Mutating a nanobody against a Bacteroidota PIN domain protein

The target was a PIN domain-containing protein from Bacteroidota: MDRIFVDTDVIIDLLIDRKPFSDQAAIILSLSEYGNFKVYVSALTFANCYYILRKFSSHQKVISKLVQLSQIVEIMNVTKESILYSLHSSFKDFEDSIQHETAKSDTQIKLLITRNIKDYRKSNLSILSPEDYLKSL

The starting nanobody, numbered sequentially along its chain, was: QVQLQESGGGLVQPGGSLRLSCAASGSISSKFPMGWYRQAPGKQRELVAAITVQGETYYADSVKGRFTISRDNAKNTVYLQMNSLKPEDTAVYYCTARFFAEMQRYWGQGTQVTVSS

Computed backbone of the complex, before any changes:
């Protein structure tokens, strides 16, 4: 079963229903739910989602959503090594460096899904938008 | 509070065609991505086709070129036109809508499609 890393911004689009992006993210997550492939996210994704969702909902509602998300995705550790590498990386966005290093920590992950393809232009992973990934199926 | 009702299943010979319909109660079909999934006995539920609110379509490789998904938002209905049917297409077909912003999932009851000579 393929292992696909999904960037935090794609998960946020999904959870706040940001059209048109949320529809594509919903199809990807539904495919993973039914076993076509498995979506992987960093542990940092959950912290960021909590921060963003708390702008719109109570603690209890946000935690309930994140509990359900945790049943759908595999959560990858963000390690000391990922942080230390990212502090010295050429990435302009520190968080994207952490996401990238987290995805690379599993050699079976060959693909990173993001709307911000340019942020990962130096990566040796395959970098696709949600739309382009769905069209490639 | 949302109900999805499939229709159009049945028995058909190989090479035949069927059109499945999924009527949604209320106006939700215009607000969610929707899809058709199928489940053969002893198998996992698999995607057949999906359609976005804006009408972008996605298909499983096994059905590309044979099946067409469409939606009519005025009627709150999603369609699956199935042509050149094969015995491998035999399954219960489910209409679904998945709304992750509220962690809601809506499934129809399923409609049986049987392709047999």

All structures and binding effects here were predicted from computer models of the interface, and none was measured.

Relative to the starting design, A101F weakened the predicted association with the target. The binder's Ala101, in CDR3, had rested against target Asp17 and made a backbone hydrogen bond to target Lys65. The variant could not be placed reliably on the target, so it is only an inference that a phenyl ring was too bulky for the spot.

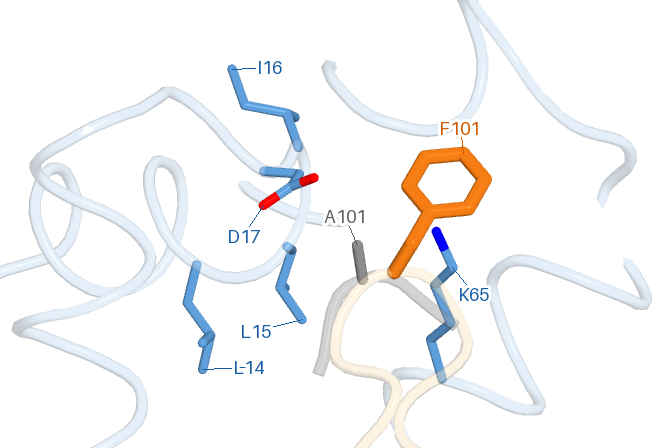
A101F near target Leu14, Leu15, Asp17 and Lys65, with the old side chain in gray, the new one in orange and target residues in blue. Each close-up shows one of several predicted models, with close polar atoms joined by dashes; a bond that most other predictions lack is treated as absent in the text.

The binder with R105N was predicted to underperform the starting design by a wide margin. Arg105 in CDR3 had formed a salt bridge with target Glu33 while both hydrogen bonding to and lying against target Tyr34. No trustworthy pose emerged, but a short, neutral asparagine probably had neither the reach nor the charge for that job.

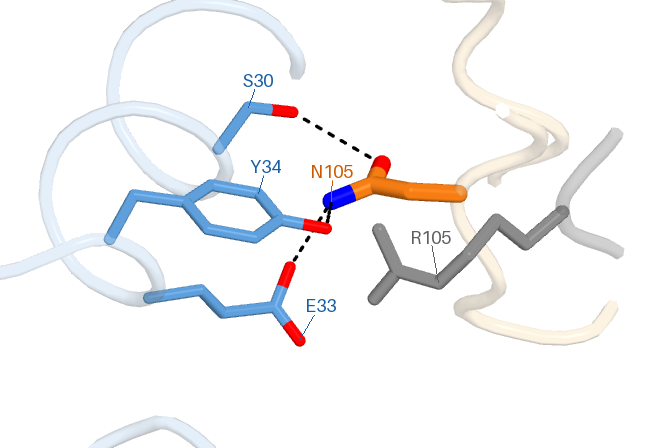
R105N beside target Ser30, Glu33 and Tyr34.

Honestly, the R105M mutant looked like a step backward in the prediction. Methionine kept some of arginine's length and greasy surface, but could not pair with the charge on target Glu33. Its placement was also uncertain, though the two substitutions together suggested that arginine's charged tip mattered. Arg105 stayed.

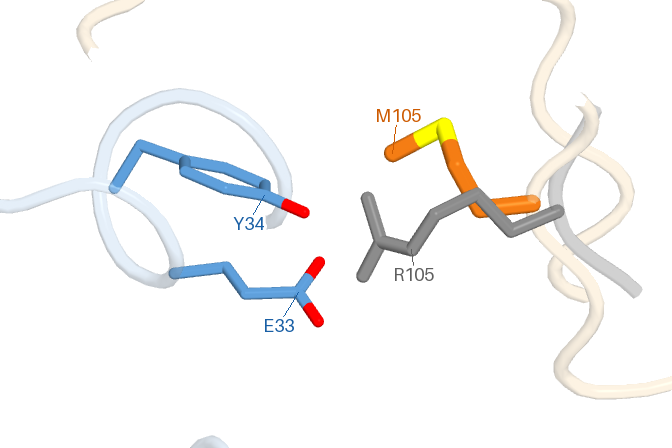
R105M beside target Glu33 and Tyr34.

According to the prediction, the Y58D variant bound the target far worse than the starting design. The ring of Tyr58, in CDR2, had covered target Ile27 and Leu134. The model gave no dependable contacts for aspartate, but a small charged group was presumably a poor partner for that hydrophobic surface.

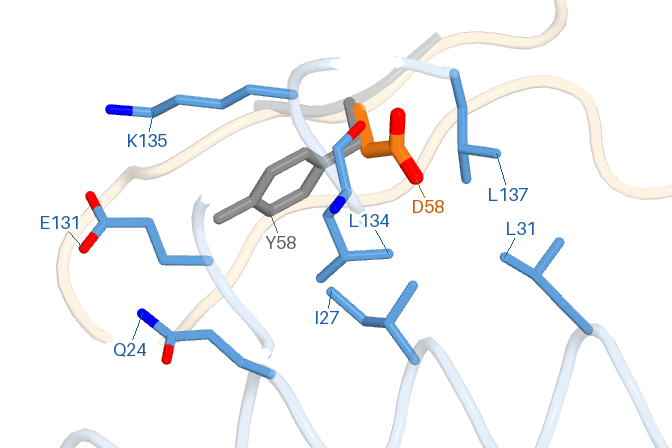
Y58D laid onto the earlier design's pose, near target Ile27, Leu31, Glu131 and Leu134.

Relative to the starting design, R98Y+E102Y+R105M weakened the modelled association. In CDR3, Arg98 and Arg105 had each formed a salt bridge with target Glu33, while Glu102 had only grazed target Lys65. Losing the arginines was a plausible cause, and R105M had already hurt alone. The pose was unresolved and the other mutations' shares could not be separated, and none of the three was kept.

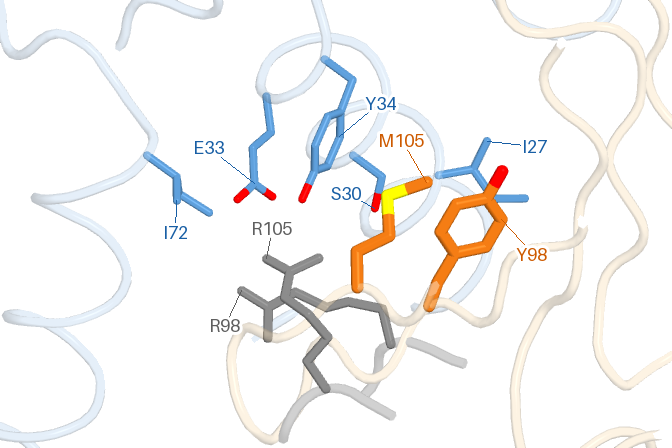
R98Y and R105M near target Ser30, Glu33 and Tyr34.

The binder with Y58W was predicted to outbind the starting design. Where tyrosine had touched target Ile27 and Leu134, tryptophan lay across Leu31, Leu134 and Leu137. Elsewhere, binder Pro33 picked up target Ala26. The larger ring probably covered the hydrophobic patch more fully, a reading that also fit the poor result with aspartate. This variant became the best design so far.

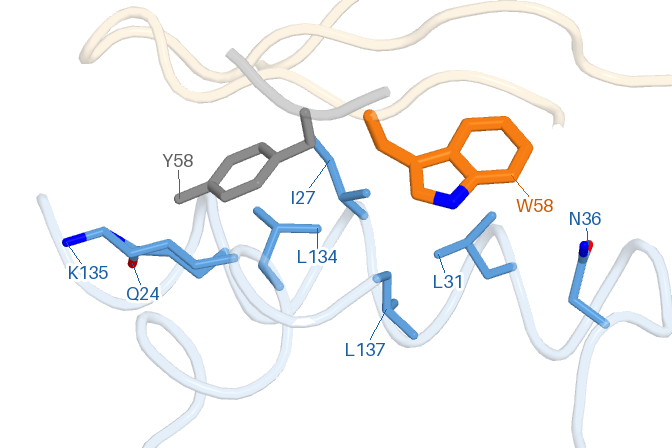
Y58W among target Ile27, Leu31, Leu134 and Leu137.

Added on top of that, P33L looked like a large improvement in predicted binding. Pro33 in CDR1 had sat against target Asp23 and Ala26, whereas leucine met Ala26 and Ile27, a more uniformly nonpolar part of the same helix. That match may explain the gain, although the surroundings shifted too. Binder Arg45 reached target Tyr34 and binder Trp58 reached Ile27, while binder Ala50 and Thr52 left Ile27 and binder Lys31 lost its backbone hydrogen bond to target Lys19. P33L+Y58W was carried forward.

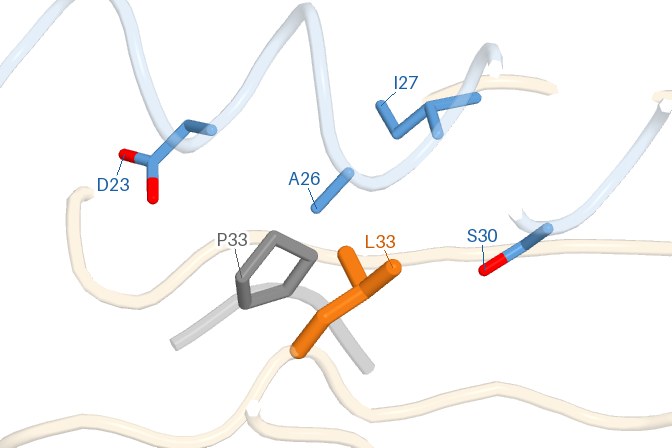
P33L beside target Asp23, Ala26, Ile27 and Ser30.

According to the prediction, the F100Y variant bound far worse than the best design so far. Phe100 in CDR3 had nestled among target Leu14, Ala26, Leu29, Glu33 and Ile72. Tyrosine gained a hydrogen bond to Glu33 and touched Ser30, but lost Ile72. The salt bridge that binder Glu102 now made with target Lys65 also went, as did packing of binder Trp58 on Ile27 and binder Phe99 on Asp17. Accommodating a hydroxyl in this mostly nonpolar pocket apparently cost more than the hydrogen bond returned.

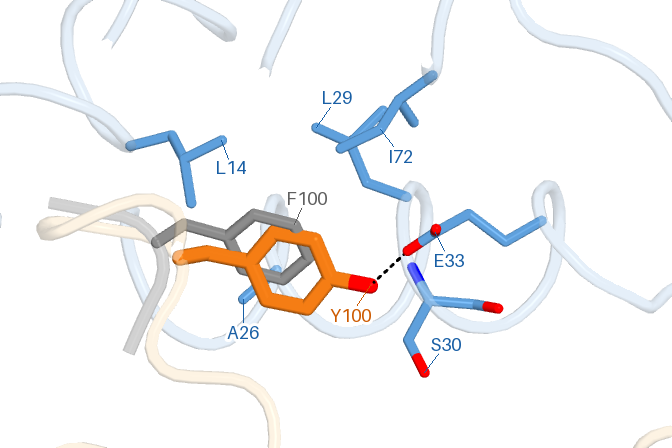
F100Y among target Leu14, Ala26, Leu29, Glu33 and Ile72.

Relative to the best design so far, A101S greatly weakened the computed association. Serine preserved the backbone hydrogen bond to target Lys65 but gave up the contact alanine had with target Leu15 in this design, and binder Phe99 came off target Asp17. Taken with A101F, this suggested that the position needed a side chain both small and nonpolar.

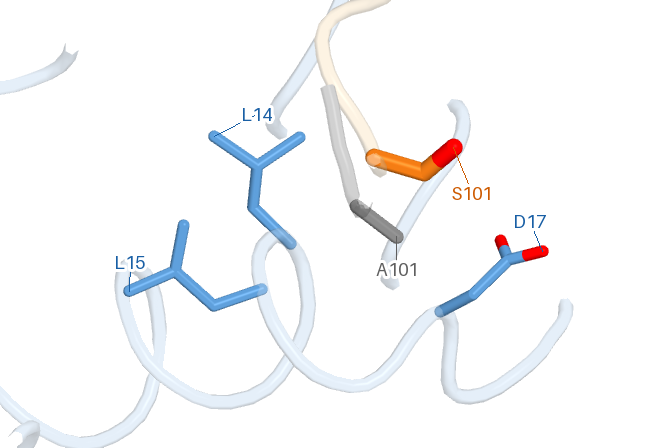
A101S near target Leu14, Leu15 and Asp17.

The binder with F99K was expected to underperform the best design so far. Phe99 in CDR3 had leaned on target Asp17, and lysine, despite its complementary charge, hardly reached that residue. Binder Gln54 and Ala101 gained contacts with target Pro20 and Asp17 respectively, but binder Glu102 lost its salt bridge to Lys65. The ring may have helped hold the loop in shape, and it was retained.

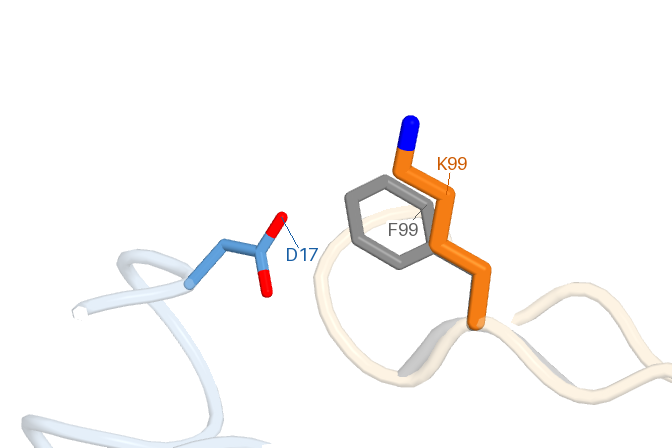
F99K beside target Asp17.

Frankly, the F100L mutant looked like a big step backward in the model. No reliable complex was obtained, so the new contacts were unknown. Leucine is hydrophobic but smaller and branched, and it probably could not fill the space between target Leu14, Leu29 and Ile72 as the flat ring had.

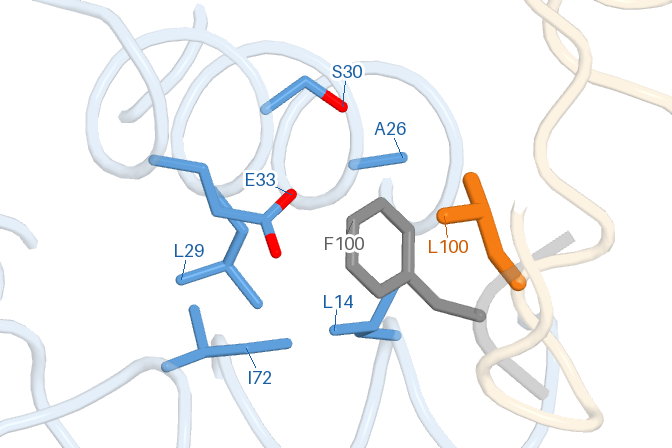
F100L among target Leu14, Ala26, Leu29 and Ile72.

According to the prediction, the T52S+Q54R+Q104E variant bound the target better than the best design so far. In CDR2, Gln54 had only brushed target Lys19, Pro20 and Asp23, whereas arginine settled against Pro20 and formed a salt bridge with Asp23. Ser52 touched Asp23 as threonine had, and position 104 in CDR3 made no lasting contact either way. Binder Glu56 gained packing and a hydrogen bond with target Gln24, while binder Leu47 moved from target Leu31 to Tyr34, which binder Trp107 left. The salt bridge was an appealing explanation, but no variant isolated it. All three mutations were carried forward.

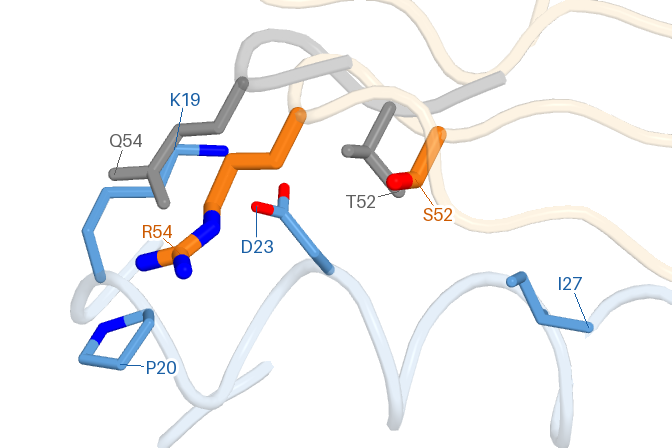
Q54R and T52S near target Lys19, Pro20, Asp23 and Ile27.

Relative to this new best design, E56Q did not appreciably alter the predicted association. Glu56 in CDR2 had sat near the like charge of target Asp23. Glutamine removed that repulsion, kept the hydrogen bond to target Gln24 and shifted its packing to Ile27, while binder Ser52 and Arg54 gained hydrogen bonds to Asp23. The contacts did not explain why this brought no benefit. Glu56 stayed.

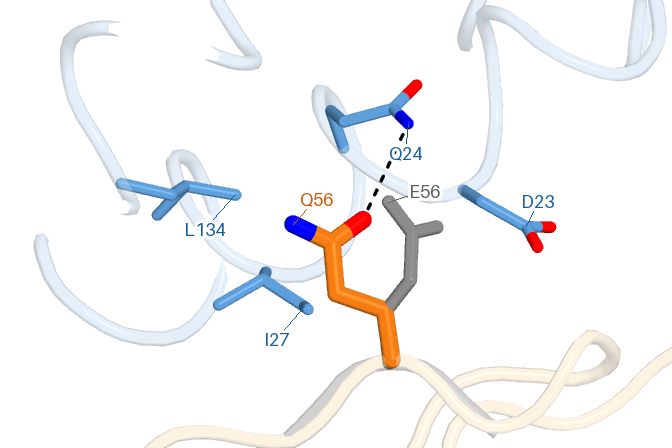
E56Q near target Asp23, Gln24, Ile27 and Leu134.

The binder with F100M fell far short of the best design so far in predicted binding. Methionine reached the same pocket residues as phenylalanine, apart from target Glu33. Further off, binder Leu33, Ser52 and Arg54 lost their packing on target Ala26, Asp23 and Pro20 respectively. A flexible chain seemed unable to seat the binder the way a rigid ring did.

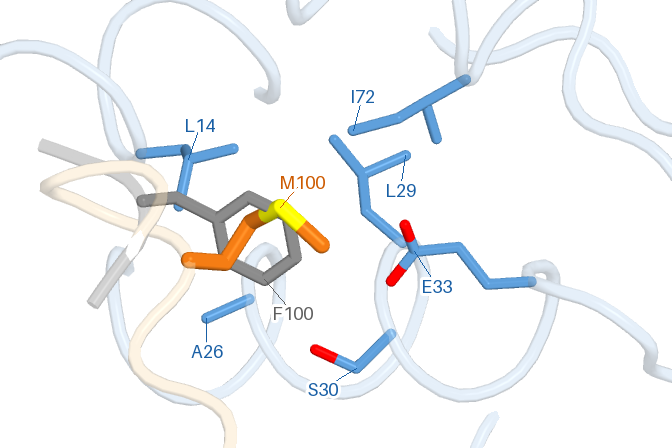
F100M among target Leu14, Ala26, Leu29, Ser30, Glu33 and Ile72.

The E56T+F99R+F100Y mutant looked like a step backward in the calculation. Thr56 touched target Ile27 instead of bonding to Gln24, and Arg99 found no stable partner where phenylalanine had met target Asp17. Tyr100 stayed in the pocket and hydrogen bonded to target Glu33 and the backbone of Ser30, but binder Glu102 again lost its bridge to Lys65. F100Y was a reasonable suspect, having hurt alone, though the blame could not be divided here. The set was dropped.

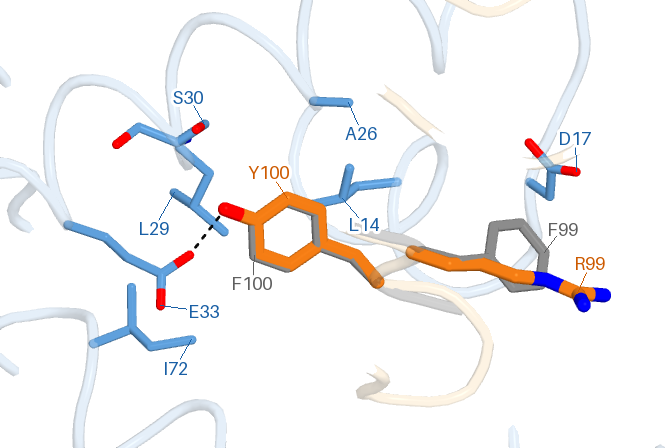
F100Y and F99R near target Leu14, Asp17, Ser30, Glu33 and Ile72.

According to the prediction, the E102Q variant bound far worse than the best design so far. By this stage Glu102 in CDR3 formed salt bridges with target Lys61 and Lys65, whereas glutamine only skimmed Lys65. Binder Arg105 regained a hydrogen bond to target Tyr34, but binder Arg54 lost its bridge to Asp23 and binder Trp58 left Ile27 and Leu137. Since glutamine is nearly the same size as glutamate, the missing charge was the likely cause.

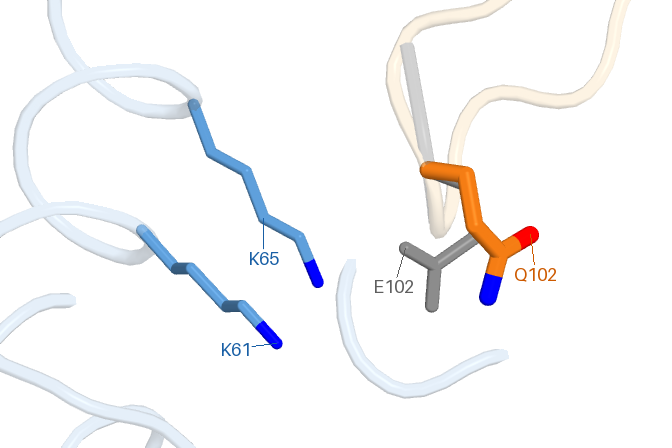
E102Q beside target Lys61 and Lys65.

The best design overall carried P33L+T52S+Q54R+Y58W+Q104E and was predicted to bind far better than the start, with a confidently modelled interface. Its sequence was: QVQLQESGGGLVQPGGSLRLSCAASGSISSKFLMGWYRQAPGKQRELVAAISVRGETWYADSVKGRFTISRDNAKNTVYLQMNSLKPEDTAVYYCTARFFAEMERYWGQGTQVTVSS

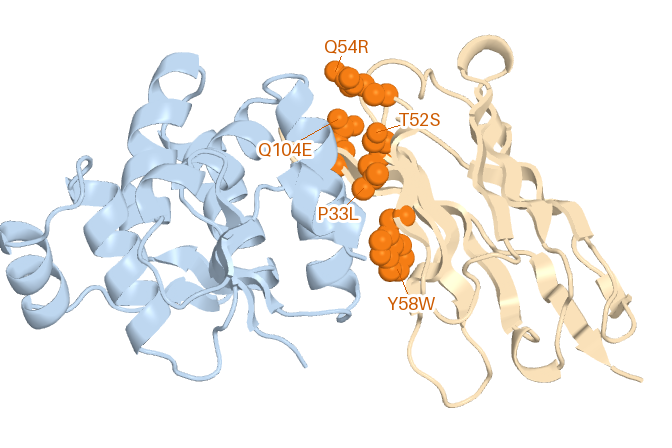
The whole final complex, with the target in pale blue, the binder in pale orange and the side chains that differ from the start as orange spheres.

For this target, the predictions favored well-fitted hydrophobic side chains surrounded by complementary charges. Binder position 100 did best with phenylalanine in the pocket formed by target Leu14, Ala26, Leu29 and Ile72. Leucine at binder position 33 suited target Ala26 and Ile27, and tryptophan at 58 suited the patch around target Ile27, Leu31 and Leu137. Around these, the models favored binder Arg105, alongside Arg98, facing target Glu33, and binder Glu102 facing target Lys61 and Lys65. Binder Arg54 opposite target Asp23 was supported only as part of a combination, and position 56 accepted glutamate or glutamine.

The predictions argued against replacing binder Phe100 even with similar residues, making Ala101 bulky or polar, trading Phe99 for a positive charge, putting aspartate at 58, or neutralizing 102 or 105. Extra hydrogen bonds alone were no guarantee of better predicted binding.